User: The target is 2-oxo-4-hydroxy-4-carboxy-5-ureidoimidazoline (OHCU) decarboxylase.

Target sequence: MDLGPEGDGRTARQRDRERKYQEHVARVQRRDRLDGCVANVRRIYQALRHRAERGSVEWQEFDRLWRYHGEVEKTVSQLSTAEQDQILEDYPRLAAQLRAQHSM

Starting nanobody, numbered sequentially along the chain: QVQLVESGGGMVQPGGSLRLSCAASGFTLGDSGMSWVRRAPGKGPEWVSDIYRRNGKKWYADSVKGRFTISRDNAKNTLYLQMNSLKPEDTALYYCARPRLGGLNYPDHWGQGTQVTVSS

The two are predicted to dock like this:
Amino acid sequence: MDLGPEGDGRTARQRDRERKYQEHVARVQRRDRLDGCVANVRRIYQALRHRAERGSVEWQEFDRLWRYHGEVEKTVSQLSTAEQDQILEDYPRLAAQLRAQHSM
Amino acid sequence: QVQLVESGGGMVQPGGSLRLSCAASGFTLGDSGMSWVRRAPGKGPEWVSDIYRRNGKKWYADSVKGRFTISRDNAKNTLYLQMNSLKPEDTALYYCARPRLGGLNYPDHWGQGTQVTVSS
């Protein structure tokens, strides 16, 4: 008396590979969103720095913020999930706020 | 409760040195980016130096570069600003600040400030 194949026709090994692939895709998509939202804020500060008069306090402040967000961009993958969630919430709001404040 | 307490200010002559301290409580200082910010009389805030979280890289305003050094002592949960070759234009109320993650013009916490006065 023969036993038929398991369940839905997938092995436990096949289900495990499929789950790991979907987890990989999710990680890549999340990383792309994180990098994108930080890079967007960096581009805004770069543009504001370019528009400001060289040597002014305003120029120096935009340069500082451009560099600050550059360091965030370099290290975003090393942040906790909670910290990354904060970036995903805050950076799009900051970008919108900056564009409104500076007519961009 | 997050608290930042600055100390070490005073009166010095031009060319003198001071070391400012910022005692942090309610969070682990080494896990956070930190800033020194100053307000001269009649002026708005000016960021003097940053130390970035994670990599510990440092930033200095052009006006203080080469003269000021930011550092931290994680065992004491304390931030420092070593100020050498002080000039009258360095006269200001100096604050330490914890920047908000997410790129702030407004830190989420400030100390009370410590006065530095440079006069001949």

Model: All structures and changes in binding discussed here are computed predictions, not laboratory measurements.

User: What does Y106L do to the binder?

Model: It ranks worse, so the starting design remains the template. Y106, in CDR3, has no stable contact with the target, yet with leucine there the binder cannot be placed reliably. The contacts do not explain why.

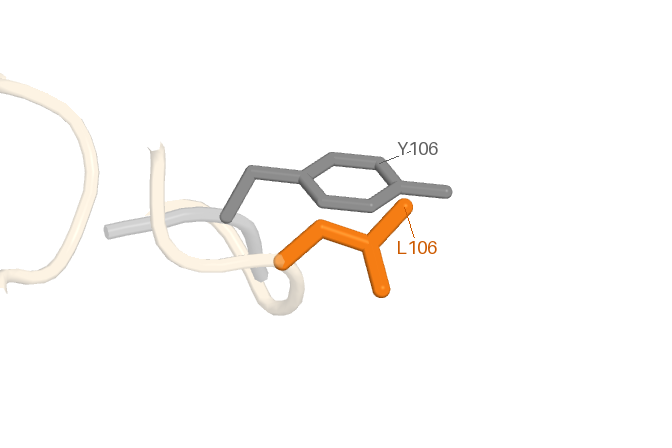
Y106L, with the old side chain gray and the new one orange; target residues, blue in close-ups, are too distant to appear here. Here and below, any dashes link polar atoms that lie close in one sampled model; the text goes by what most predictions agree on, which may be fewer bonds.

User: What about G33F+P99Y?

Model: Predicted affinity rises, and this variant becomes the template. In CDR1, G33 has no lasting contact, whereas F33 rests against target Y68. In CDR3, P99 only grazes Y68, while Y99 hydrogen-bonds to target R64.

Binder S35 also gains a hydrogen bond to R64, and binder Y52 reaches target V72 and T75, although binder W59 leaves R64. The added rings may fill empty space, but neither replacement can be credited alone.

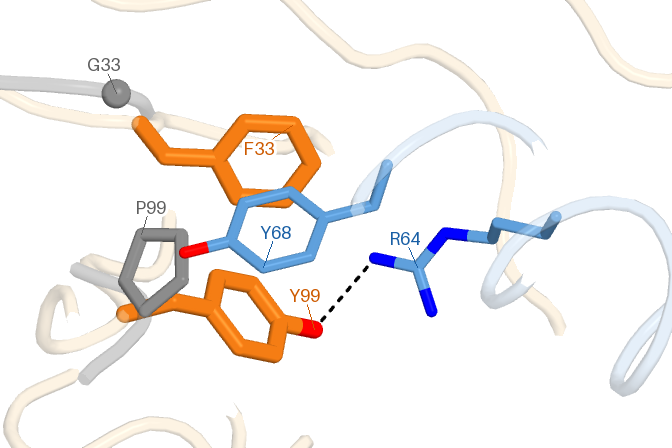
G33F+P99Y with target R64 and Y68.

User: How does R100Y fare?

Model: Computed binding goes down, so R100 stays. This CDR3 arginine forms a salt bridge with target D90. Tyrosine keeps the backbone hydrogen bond to target Y68 and hydrogen-bonds to target Q86 and D90, also packing against Q86. These neutral contacts may not make up for the lost positive charge.

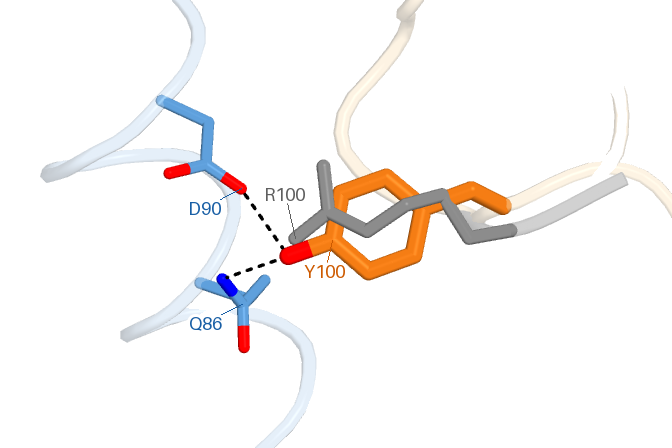
R100Y beside target Q86 and D90.

User: And N55G?

Model: The variant ranks worse and is dropped. N55, in CDR2, hydrogen-bonds to target E71, and glycine has no side chain to do so. Binder K57 gains packing against E71, but the salt bridge from binder R54 to target E83 disappears, suggesting that glycine also unsettles the loop.

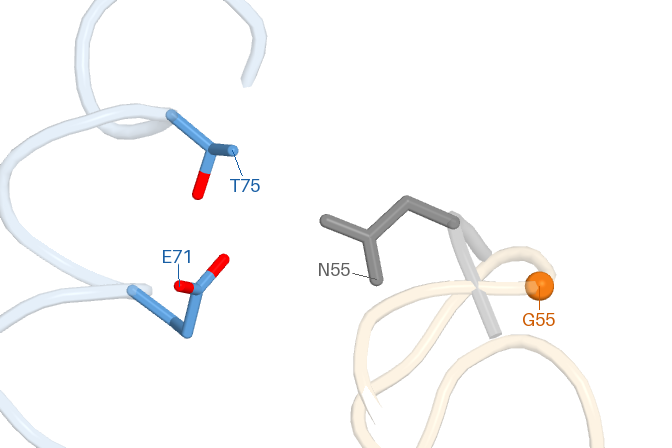
N55G near target E71 and T75.

User: What happens with R53K+W59R?

Model: Predicted affinity falls sharply, leaving the template unchanged. Both residues belong to CDR2: R53 pairs with target E83, and W59 lies against target R67 and E71. The variant has no dependable pose. Lysine's shorter reach or a new positive charge near R67 could be responsible, but the effects are not separated.

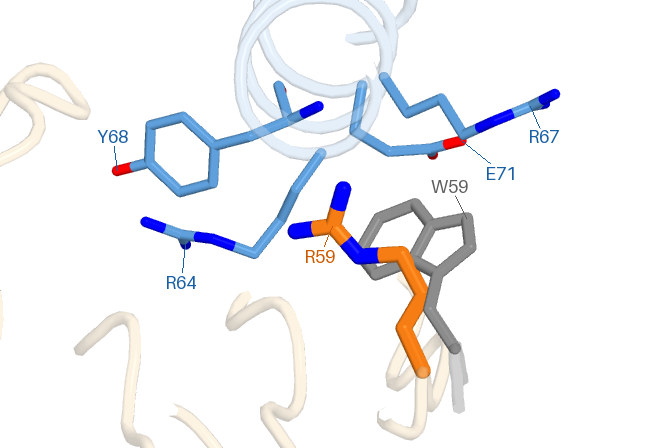
W59R among target R64, R67, Y68 and E71.

User: How does Y52Q compare?

Model: It ranks far worse, so Y52 is kept. This CDR2 tyrosine packs against target Y68, E71 and V72 and hydrogen-bonds to target T75. With glutamine, no convincing complex emerges. Glutamine can form hydrogen bonds, but probably cannot cover this helical surface as a broad ring does.

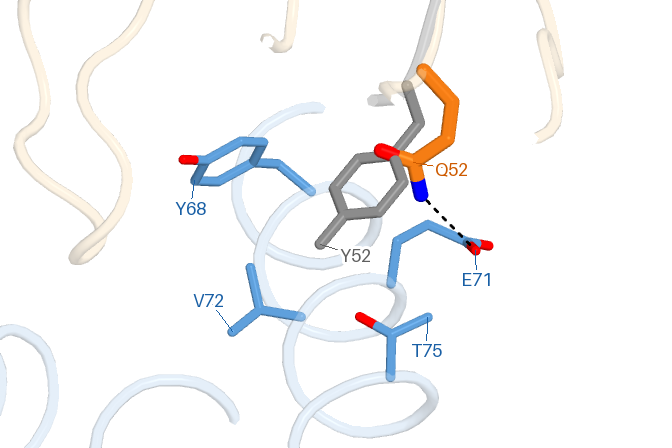
Y52Q facing target Y68, E71, V72 and T75.

User: What does S35I do?

Model: Computed binding goes down steeply, and serine stays. S35, in CDR1, hydrogen-bonds to target R64. Isoleucine makes no stable contact, and the salt bridge between binder D50 and R64 is lost too. A branched, nonpolar side chain seems to disrupt the polar site that holds this arginine.

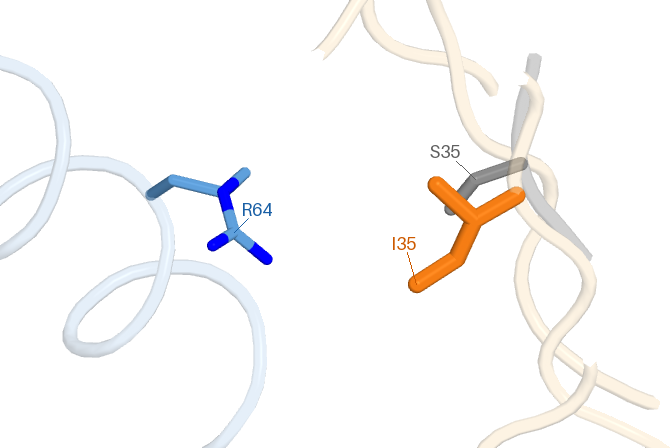
S35I with target R64.

User: And L101Y?

Model: This variant ranks far worse and is set aside. L101, in CDR3, packs against target L79, E83 and I87, with a backbone hydrogen bond to target Q86. Tyrosine keeps L79 and I87 and reaches target V72, but loses E83 and the hydrogen bond. The larger ring may push the loop out of position.

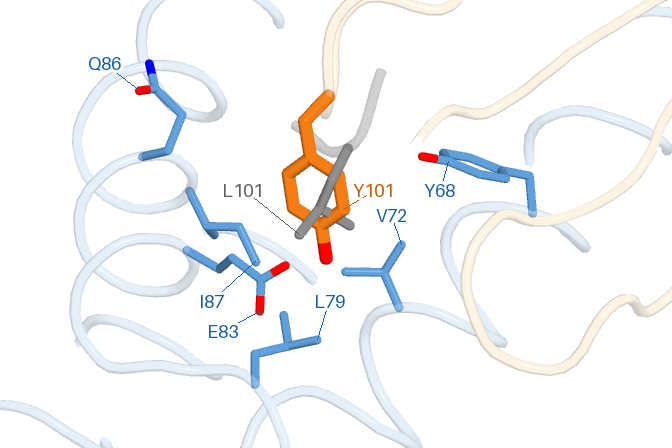
L101Y amid target Y68, V72, L79, E83, Q86 and I87.

User: What comes of Y52H+W59Y?

Model: Predicted affinity falls a long way, so neither replacement is kept. In the template, these two CDR2 rings together cover target R67, Y68, E71 and V72. With smaller rings, the binder's placement becomes uncertain. Aromatic character alone is apparently insufficient, though either replacement could be to blame.

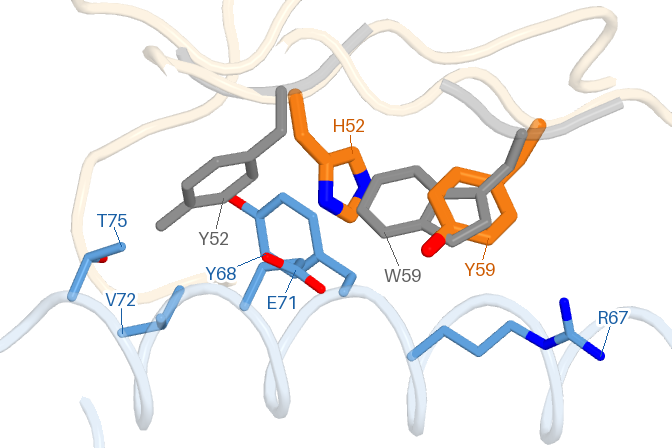
Y52H+W59Y alongside target R67, Y68, E71, V72 and T75.

User: How about L101N?

Model: It ranks far worse, and leucine remains. The CDR3 packing against target L79, E83 and I87 gives way to an unreliable pose. Asparagine is close to leucine in size but polar. Together with L101Y, this suggests that the patch prefers a medium-sized hydrophobic side chain.

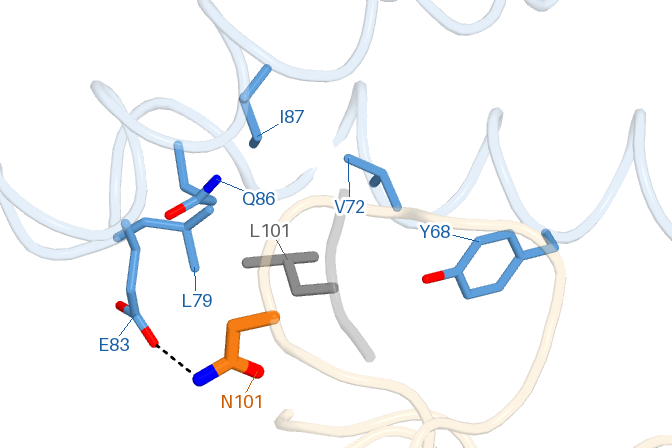
L101N with nearby target residues, including L79, E83 and I87.

User: What is the effect of D50N+R54K?

Model: Computed binding goes down, so the template stands. Two CDR2 salt bridges vanish, D50 with target R64 and R54 with target E83. N50 only brushes R64, K54 lies against target T75, and binder S35 loses its hydrogen bond to R64. Either missing charge pair could account for the decline.

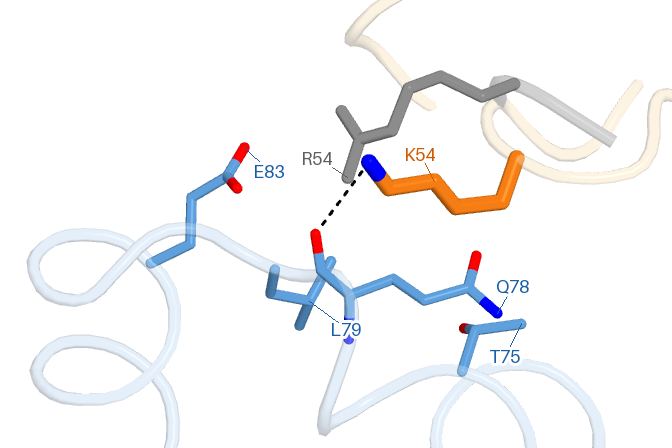
R54K near target T75, Q78, L79 and E83.

User: What about L104P?

Model: The variant ranks better and becomes the template. L104, in CDR3, has no persistent contact, whereas proline nestles against target R64, L65 and Y68. Its compact ring restricts the backbone and may hold the loop in a shape that fits the helix.

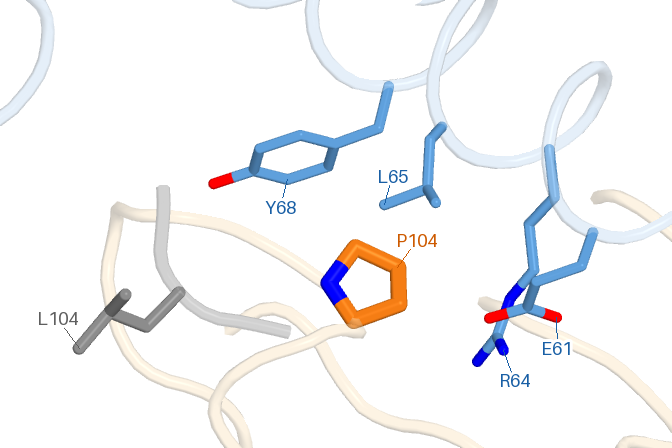
L104P with target E61, R64, L65 and Y68, the old binder overlaid on the new pose.

User: How does G103T+Y106L turn out?

Model: Predicted affinity rises, and both CDR3 replacements join the template. G103 and Y106 lightly touch target Y68 and Q97, respectively, and neither new residue makes a stable contact. The gains lie elsewhere: binder D50 packs against target R64, while binder P104 adds a backbone hydrogen bond to R64 and packing against target H69.

The benefit may therefore come through loop shape. Y106L alone ranks worse in the starting design, so either its effect depends on context or G103T outweighs it.

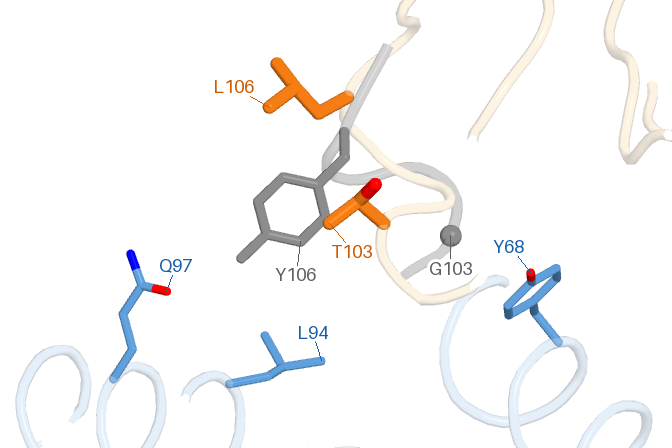
G103T+Y106L with target Y68, L94 and Q97.

User: And D50P?

Model: Computed binding goes down heavily, so D50 stays. This CDR2 aspartate both packs against target R64 and forms a salt bridge with it, while the proline variant finds no trustworthy pose. Proline removes the charge and may also distort the strand.

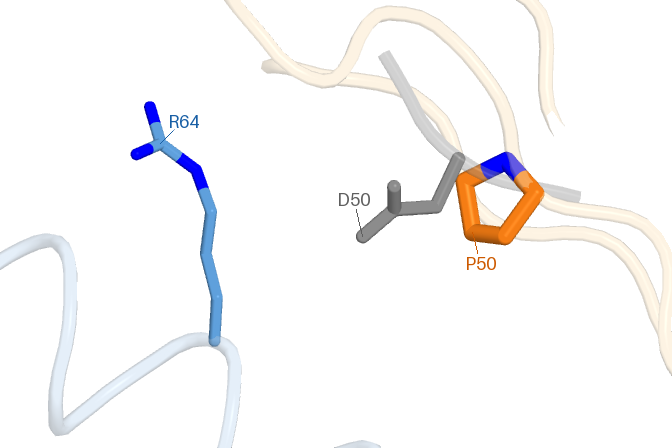
D50P beside target R64.

User: What does K57D do?

Model: It ranks far worse and is discarded. K57, in CDR2, forms a salt bridge with target E71 but also sits near the like charge of target K74. With aspartate, the complex is no longer predicted with confidence. Any attraction to K74 is probably outweighed by repulsion from E71.

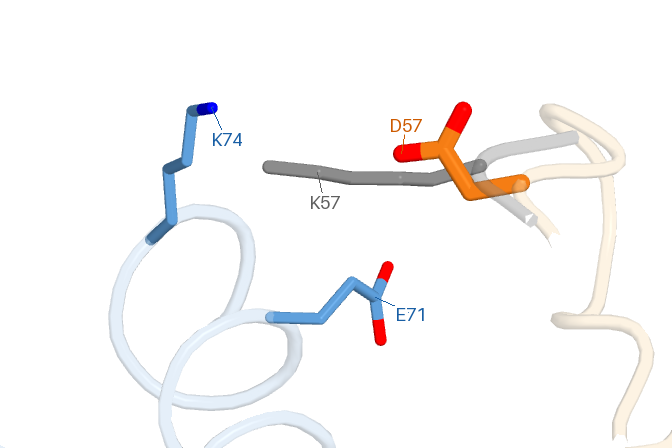
K57D with target E71 and K74.

User: How does Y99M+N105D fare?

Model: Predicted affinity falls, and the template keeps both CDR3 residues. Y99 by now only skims target R64, as does methionine. N105 packs against target L65, whereas D105 loses that contact and brings a negative charge near target E61. Binder R54 also loses its salt bridge to target E83. Repulsion is a plausible cause, but Y99M may contribute.

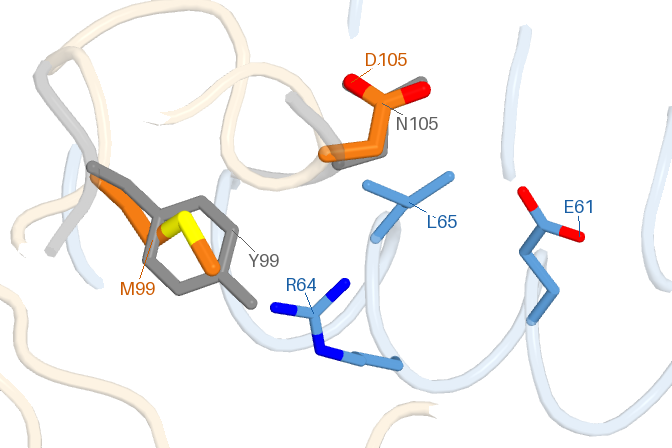
Y99M+N105D near target E61, R64 and L65.

User: What happens with R100K?

Model: Computed binding goes up, making this the template. At this stage R100, in CDR3, no longer pairs with target D90 and only grazes target Y68 and Q86. Lysine keeps the charge and a faint touch on Y68. Binder W59 gains packing against Y68, while binder P104 loses target H69. These shifts do not clearly explain the gain.

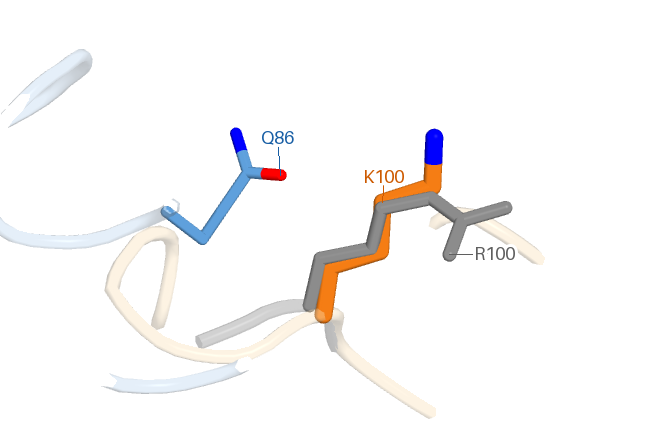
R100K beside target Q86.

User: And P104Y?

Model: The variant ranks far worse, so proline stays. P104, in CDR3, packs against target L65 and Y68 and makes a backbone hydrogen bond to target R64. Tyrosine leaves the binding arrangement uncertain. Since leucine also ranks below proline, compactness or backbone constraint probably matters more here than bulk.

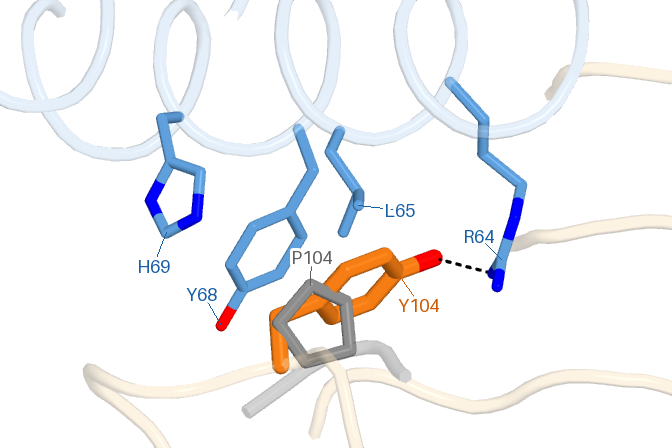
P104Y among target R64, L65, Y68 and H69.

User: Which design ranks best overall, and what does this target want from a binder?

Model: The best carries G33F+P99Y+R100K+G103T+L104P+Y106L. It ranks far better than the start, and its interface is predicted with confidence.

Final sequence: QVQLVESGGGMVQPGGSLRLSCAASGFTLGDSFMSWVRRAPGKGPEWVSDIYRRNGKKWYADSVKGRFTISRDNAKNTLYLQMNSLKPEDTALYYCARYKLGTPNLPDHWGQGTQVTVSS

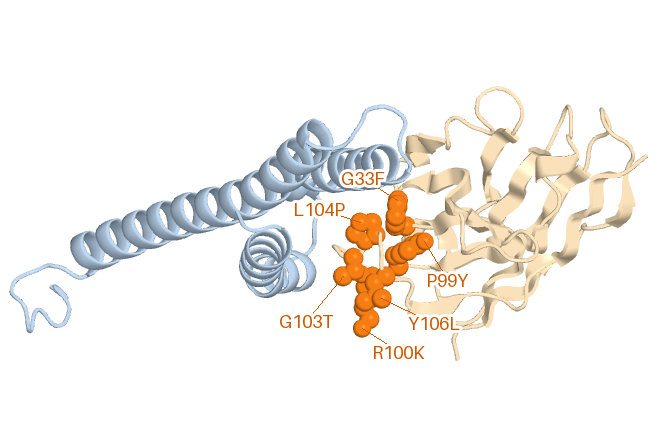
The final complex, with the target pale blue, the binder pale orange and the side chains that differ from the start as orange spheres.

The predictions favor a binder that surrounds target R64 with polar partners and covers target Y68 with rings. R64 is held by the binder's acidic D50, small hydroxyl-bearing S35 and P104 backbone, with framework W47 alongside. Y68 is covered by the binder's aromatic F33, Y52 and W59 and compact P104.

Further along, they favor binder N55 and positively charged K57 beside target E71, arginines at binder positions 53 and 54 against target E83, and a medium-sized hydrophobic residue, binder L101, against target I87. Binder position 100 does best with lysine among the residues tried.

In the binder, the predictions argue against hydrophobic bulk at 35, proline at 50, losing the ring at 52, glycine at 55, an acid at 57, asparagine at 101, and tyrosine at 100, 101 or 104. Paired replacements also suggest, less firmly, avoiding lysine at 53 or 54, the loss of W59, and a negative charge near target E61.